Nanobody design against a CARD domain-containing protein from Serrasalmidae

Target sequence: MVSYLISCCLQSKVFAPKNFVDSIRDQLIQRVSLVMPLADVLKSKEMLQKEAYAIIKAEKTPQDKMRALYDALDTEGRAAKAAFYEALKDQNPHLVKELVNGKIMRNWGQDSACYRKQMLK

Starting nanobody, numbered sequentially along the chain: QVQLVESGGGLVQPGGSLRLSCAASGFTFSEYAMSWVRQAPGEGFEWVSSIDQKGKTKDGDSAKGRFTTSRDDAKNTLYLQMSNLQPEDTGVYYCATPDEVTADGIEFSWGQGTQVTVSS

Every structure and binding outcome described here was computed, and none was measured.

Step 1. Under I106T and F108V, both in CDR3, the predicted interface became weaker. The binder's Ile106 had rested against target Ala16, Phe20 and Val100, and its Phe108 against target Ile104 and Trp108. The variant could not be placed reliably, so its contacts were unknown. Both replacements removed hydrophobic bulk, a plausible cost on this nonpolar surface.

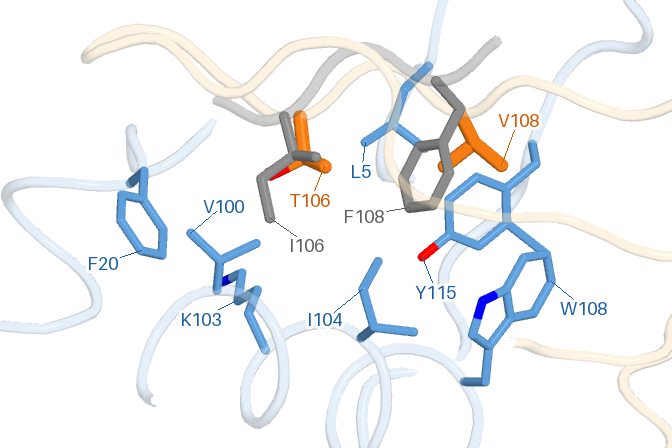
Binder replacements I106T and F108V near target Phe20, Val100, Ile104 and Trp108, with old side chains gray, new ones orange and target residues blue. Dashes in these pictures mark polar contacts in a single prediction; a bond that most other predictions lack is treated as absent in the text.

Step 2. Introduced into the running best, T57S and I106V produced a predicted loss in binding. Binder position 57, in CDR2, only grazed target Met105 before and after. Val106 kept none of the isoleucine's steady contacts, and the binder shifted. The shortening at 106 seemed the likelier cause, although it was not tested alone.

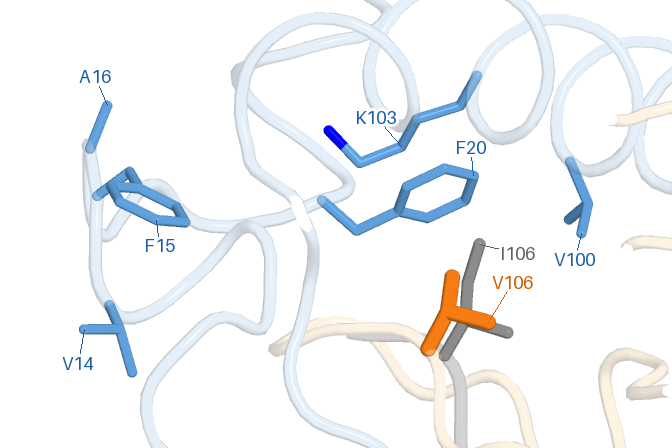
Binder I106V near target Ala16, Phe20 and Val100.

Step 3. When E31Y and T102I were applied, predicted binding went down. The binder's Glu31, in CDR1, had formed a salt bridge with target Lys97 and a backbone hydrogen bond to target Asn101, while its Thr102, in CDR3, merely brushed target Phe20 and Tyr85. No dependable complex emerged, but the loss of the negative charge facing Lys97 offered a possible explanation.

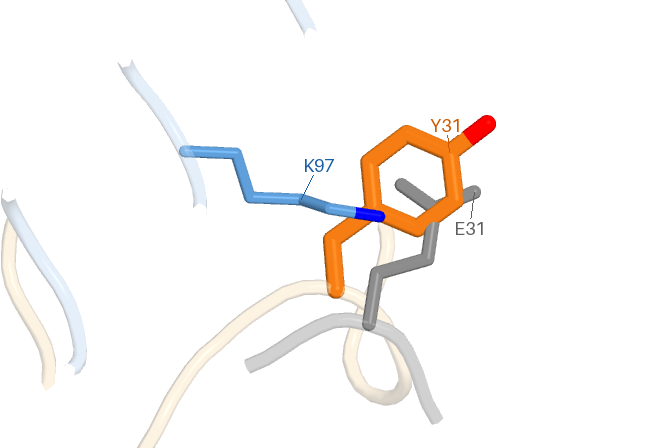
Binder E31Y beside target Lys97.

Step 4. What D99G and A103V did, in the prediction, was leave binding about as it was, so neither was kept. Binder position 99, in CDR3, had no lasting contact with either side chain. Nearby, Ala103 had made backbone hydrogen bonds with target Phe20 and Val21 and nestled against target Val21, Ala82 and Tyr85. Valine retained the Phe20 bond and Val21 packing but otherwise leaned on target Arg78 and Lys81, apparently an even trade.

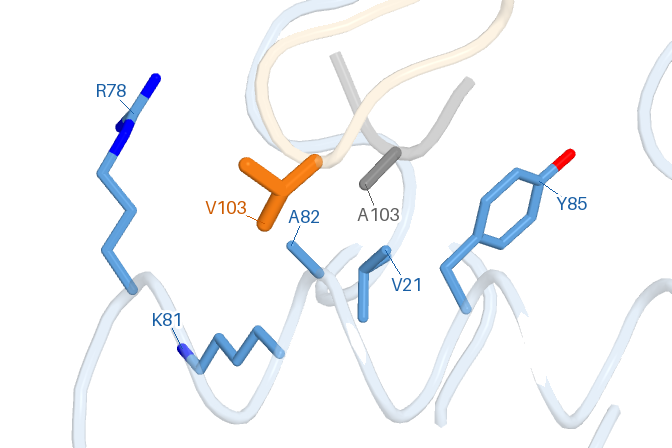
Binder A103V among target Val21, Arg78, Lys81, Ala82 and Tyr85.

Step 5. Under S35E and T102E, the modelled interface became much weaker. The binder's Ser35, in CDR1, had lain against target Trp108, whereas its Thr102 was peripheral. The variant had no trustworthy placement. Burying a carboxylate beside the tryptophan would be costly, which may explain the loss, though Glu102 could have contributed.

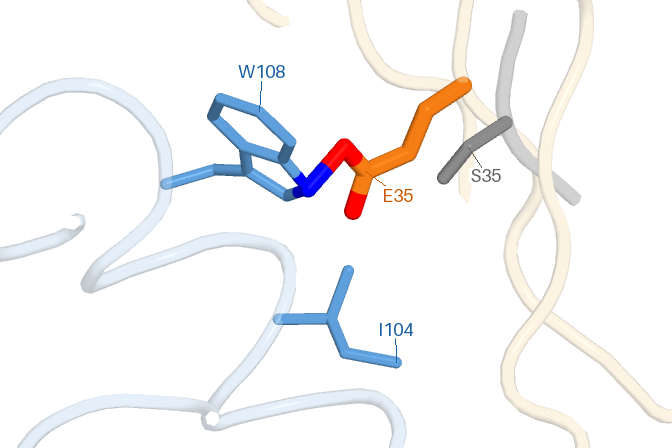
Binder S35E near target Ile104 and Trp108.

Step 6. Introduced together, P98L and A103R produced a loss in predicted binding. The binder's Pro98, in CDR3, had touched target Val100 and Ile104; in the shifted complex, leucine reached only Val100. Binder Arg103 gave up the backbone bonds to target Phe20 and Val21 and lay against target Arg78. Repulsion between those positive charges probably added to the cost.

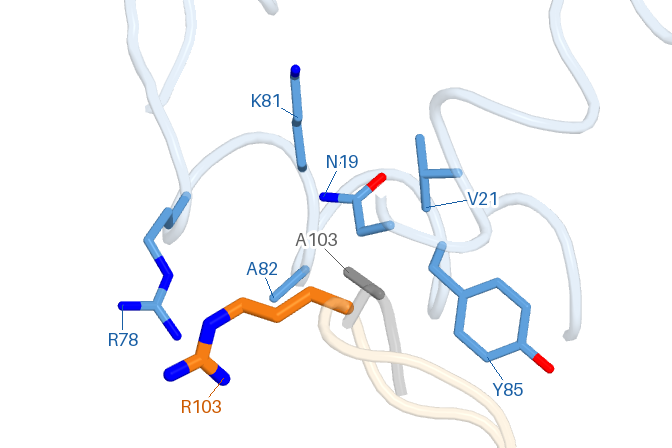
Binder A103R near target Val21, Arg78, Lys81 and Tyr85.

Step 7. With A103N and F108Y applied, predicted binding went up, and this variant became the running best. The binder's Asn103 preserved the alanine's packing and its backbone bond to target Phe20, reached target Asn19, and hydrogen-bonded through its side chain to the backbone of target Phe20 and Val21. A small amide is well suited to exposed backbone, though the gain belonged to the pair. Binder Tyr108 stayed on target Trp108 but left target Ile104.

As the binder repositioned, its framework Trp47 met target Gly109. Its Pro98 lost target Val100, and its Val101 no longer packed on target Phe20 or Tyr85.

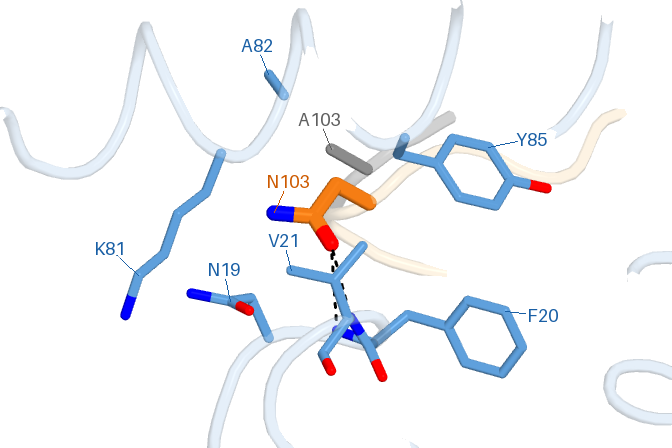
Binder A103N among target Asn19, Phe20, Val21, Ala82 and Tyr85.

Step 8. What I51V and P98I did was reduce predicted binding. Binder position 51, in CDR2, remained at the fringe of target Met105. Binder Ile98 added target Val100 to the proline's Ile104 contact, and other CDR3 contacts grew. However, the complex shifted, and binder Glu31, Trp47 and Gln53 lost their packing on target Lys97, Gly109 and Asn101, respectively. The proline's rigid ring may have held the loop in a shape that suited the wider interface.

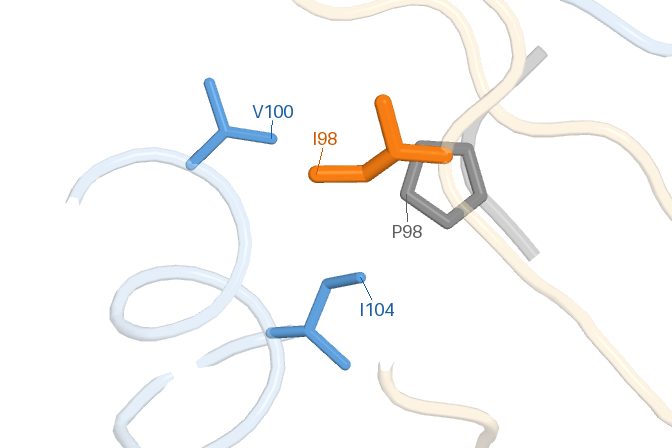
Binder P98I beside target Val100 and Ile104.

Step 9. Under E31W and E107Y, the computed interface became far weaker, with no reliable arrangement of the chains. The binder's Glu107, in CDR3, had no steady partner in the running best, but its Glu31 had both packed and paired with target Lys97. As in step 3, an aromatic ring could not supply that salt bridge, making position 31 the likelier source of the loss.

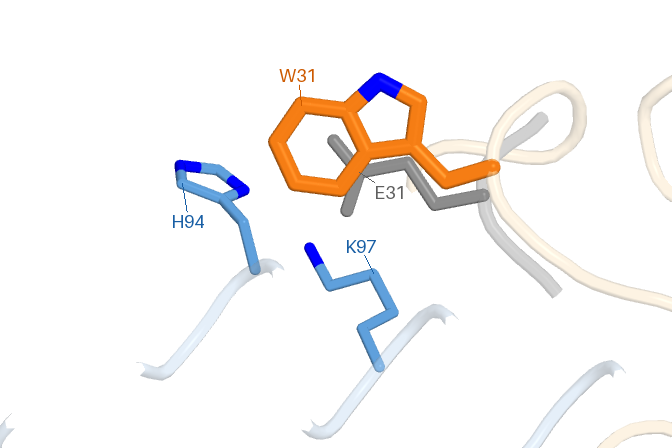
Binder E31W near target His94 and Lys97.

Step 10. Introduced into the running best, A33L and P98I produced a large predicted loss in binding. Binder Leu33, in CDR1, extended the alanine's packing from target Asn101 and Ile104 to Met105, but forfeited the backbone hydrogen bond to Asn101. Binder Ile98, like the proline, touched target Ile104. The binder moved, gaining some contacts while losing Glu31's packing on target Lys97 and Ser35's hydrogen bond to target Trp108. The loss exceeded that of step 8, which shared P98I, hinting that leucine crowded the target helix.

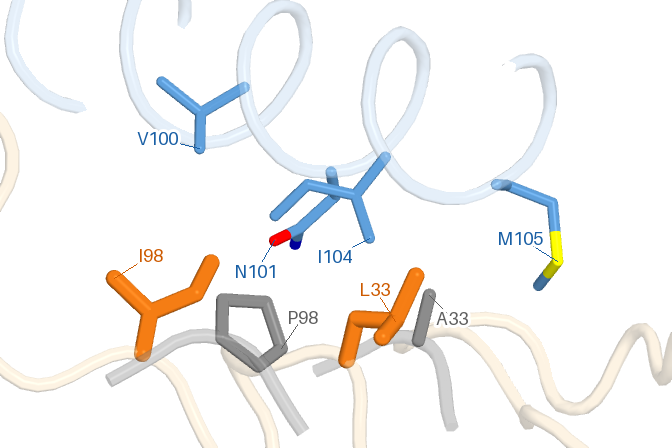
Binder A33L and P98I near target Val100, Asn101, Ile104 and Met105.

Step 11. When K58L and I106Q were applied, predicted binding fell sharply. The binder's Lys58, in CDR2, had lain along target Met105, while its Ile106 by then only skimmed target Lys103, Ile104 and Asn107. The variant's position was unresolved. Leucine lacked the lysine's reach and glutamine made position 106 polar, but the earlier contacts did not explain so large a loss.

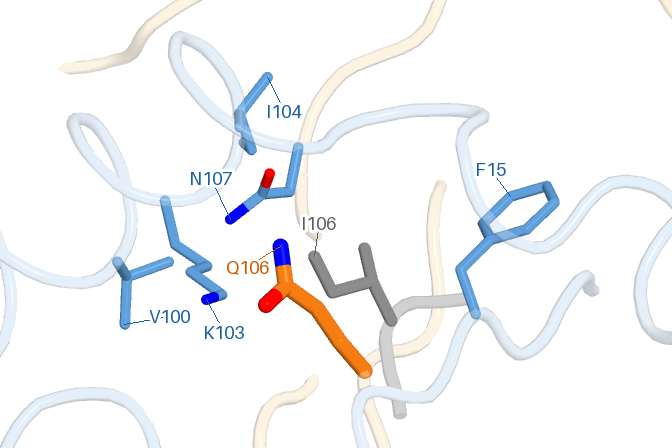
Binder I106Q near target Lys103, Ile104 and Asn107.

Step 12. What Q53N and V101Y did was greatly reduce predicted binding, leaving no credible complex. The binder's Gln53, in CDR2, had packed against and hydrogen-bonded to target Asn101. Its Val101, in CDR3, had touched target Val100 and made a backbone hydrogen bond to target Tyr85. The shorter amide may have fallen short of its partner, or the tyrosine may have been too bulky.

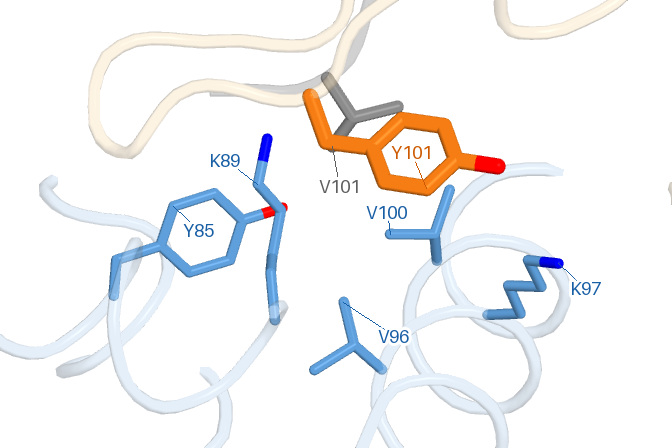
Binder V101Y near target Tyr85, Lys97 and Val100.

Step 13. Under K58Y and I106Y, the predicted interface became much weaker, and again the binder could not be placed with confidence. These replacements removed the binder's lysine from target Met105 and put a ring where its Ile106 had made only glancing contact. Together with step 11, this suggested that at least one position depended on its original side chain, without showing which.

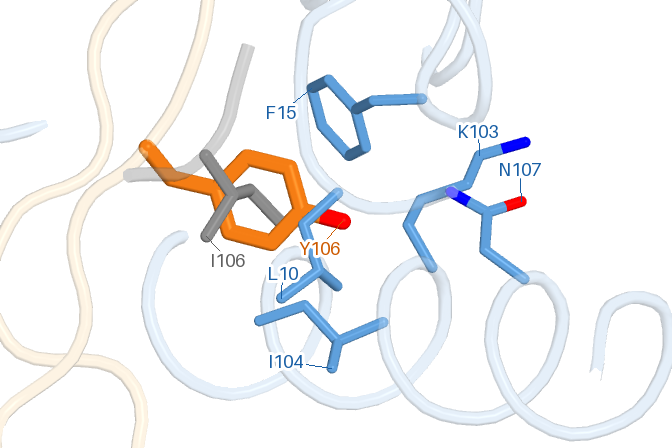
Binder I106Y near target Phe15, Lys103, Ile104 and Asn107.

Step 14. Introduced together, S50Y and Y108T produced a steep loss in predicted binding. The binder's Ser50, in CDR2, had sat against target Met105, and its Tyr108 against target Trp108. No reliable structure resulted. Tyrosine may have overfilled the space at 50, while threonine, like valine in step 1, removed the ring that faced the tryptophan.

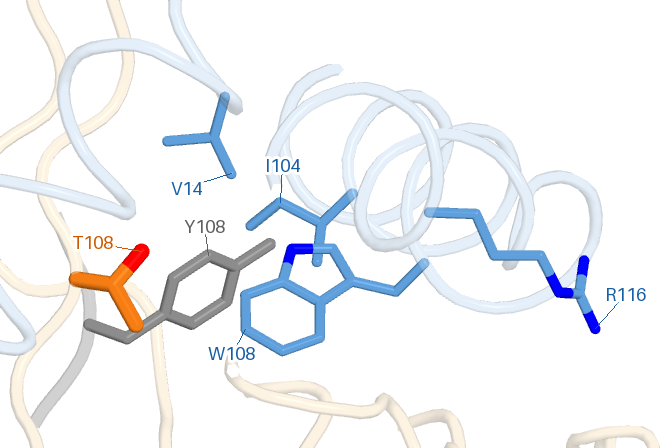
Binder Y108T near target Ile104 and Trp108.

Step 15. With S50H and D52Y applied, predicted binding dropped markedly, and the variant's placement was uncertain. The binder's Ser50 and Asp52, both compact CDR2 residues, had packed against target Met105. As in step 14, rings probably demanded more room than this part of the helix allowed.

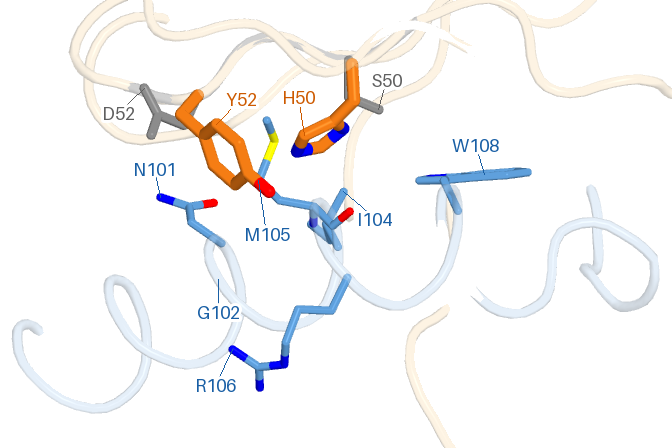
Binder S50H and D52Y, laid onto the earlier design's pose, near target Asn101, Ile104, Met105 and Trp108.

Step 16. What Y32W and S35I did was greatly boost predicted binding, and both were kept. In CDR1, the binder's Trp32 spread across target Lys97, Val100 and Asn101, where tyrosine had reached only Lys97. Binder Ile35 gave up the serine's hydrogen bond to target Trp108 but packed against both Trp108 and Ile104. Binder Ile106 also settled on target Ile104 and framework Trp110 on target Trp108, while binder Ala33 lost its packing on target Asn101. Fuller hydrophobic coverage of the helix was the likely reason, in contrast to the charge tried at 35 in step 5, though neither replacement was isolated.

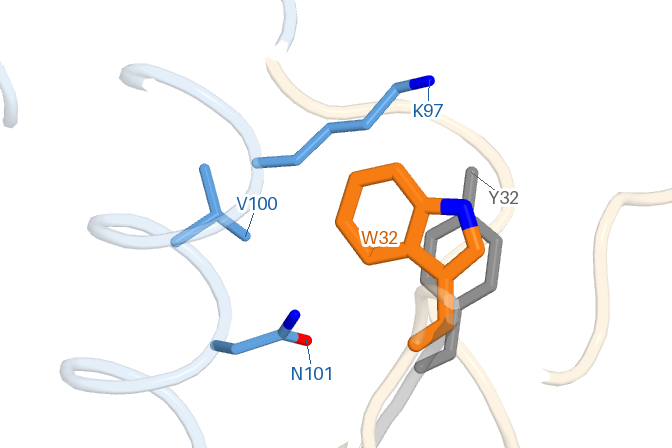
Binder Y32W beside target Lys97, Val100 and Asn101.

The best design overall came from step 16 and carried Y32W, S35I, A103N and F108Y. Its interface was modelled with confidence, and its predicted binding was far better than the starting nanobody's.

Final sequence: QVQLVESGGGLVQPGGSLRLSCAASGFTFSEWAMIWVRQAPGEGFEWVSSIDQKGKTKDGDSAKGRFTTSRDDAKNTLYLQMSNLQPEDTGVYYCATPDEVTNDGIEYSWGQGTQVTVSS

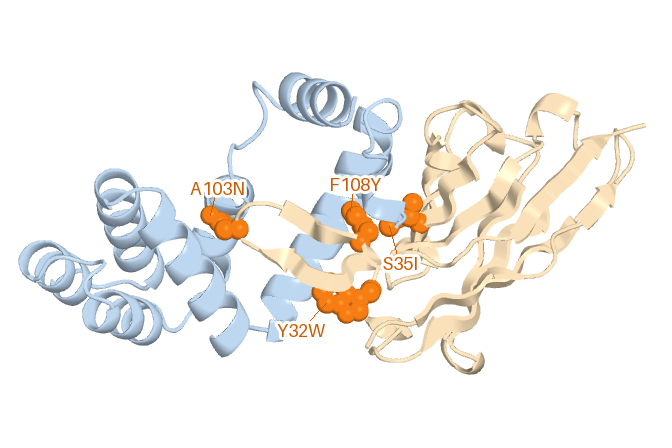
The whole final complex, with the target pale blue, the binder pale orange and side chains that differ from the start shown as orange spheres.

The predictions favored close coverage of the target's helical face from Lys97 to Trp108, although every replacement was judged as part of a pair. Target Ile104 and Trp108 suited nonpolar and aromatic partners: isoleucine at binder 35 and 106, a ring at 108, and framework Val37, Trp47 and Trp110. Further along, the favored binder had a broad aromatic at 32, glutamate at 31 for target Lys97, and glutamine at 53 for target Asn101. Around target Met105, it had compact residues at 50 and 52 and a lysine at 58. At the other patch, the predictions favored binder Asn103 against the backbone of target Phe20 and Val21, with binder Asp104 paired to target Arg78.

On the binder, the predictions argued against negative charge at 35, positive charge at 103, aromatics at 31, extra bulk at 33, 50, 52 or 101, and loss of the ring at 108. Every variant that replaced the binder's Pro98, Lys58 or Ile106 was also predicted to bind less well.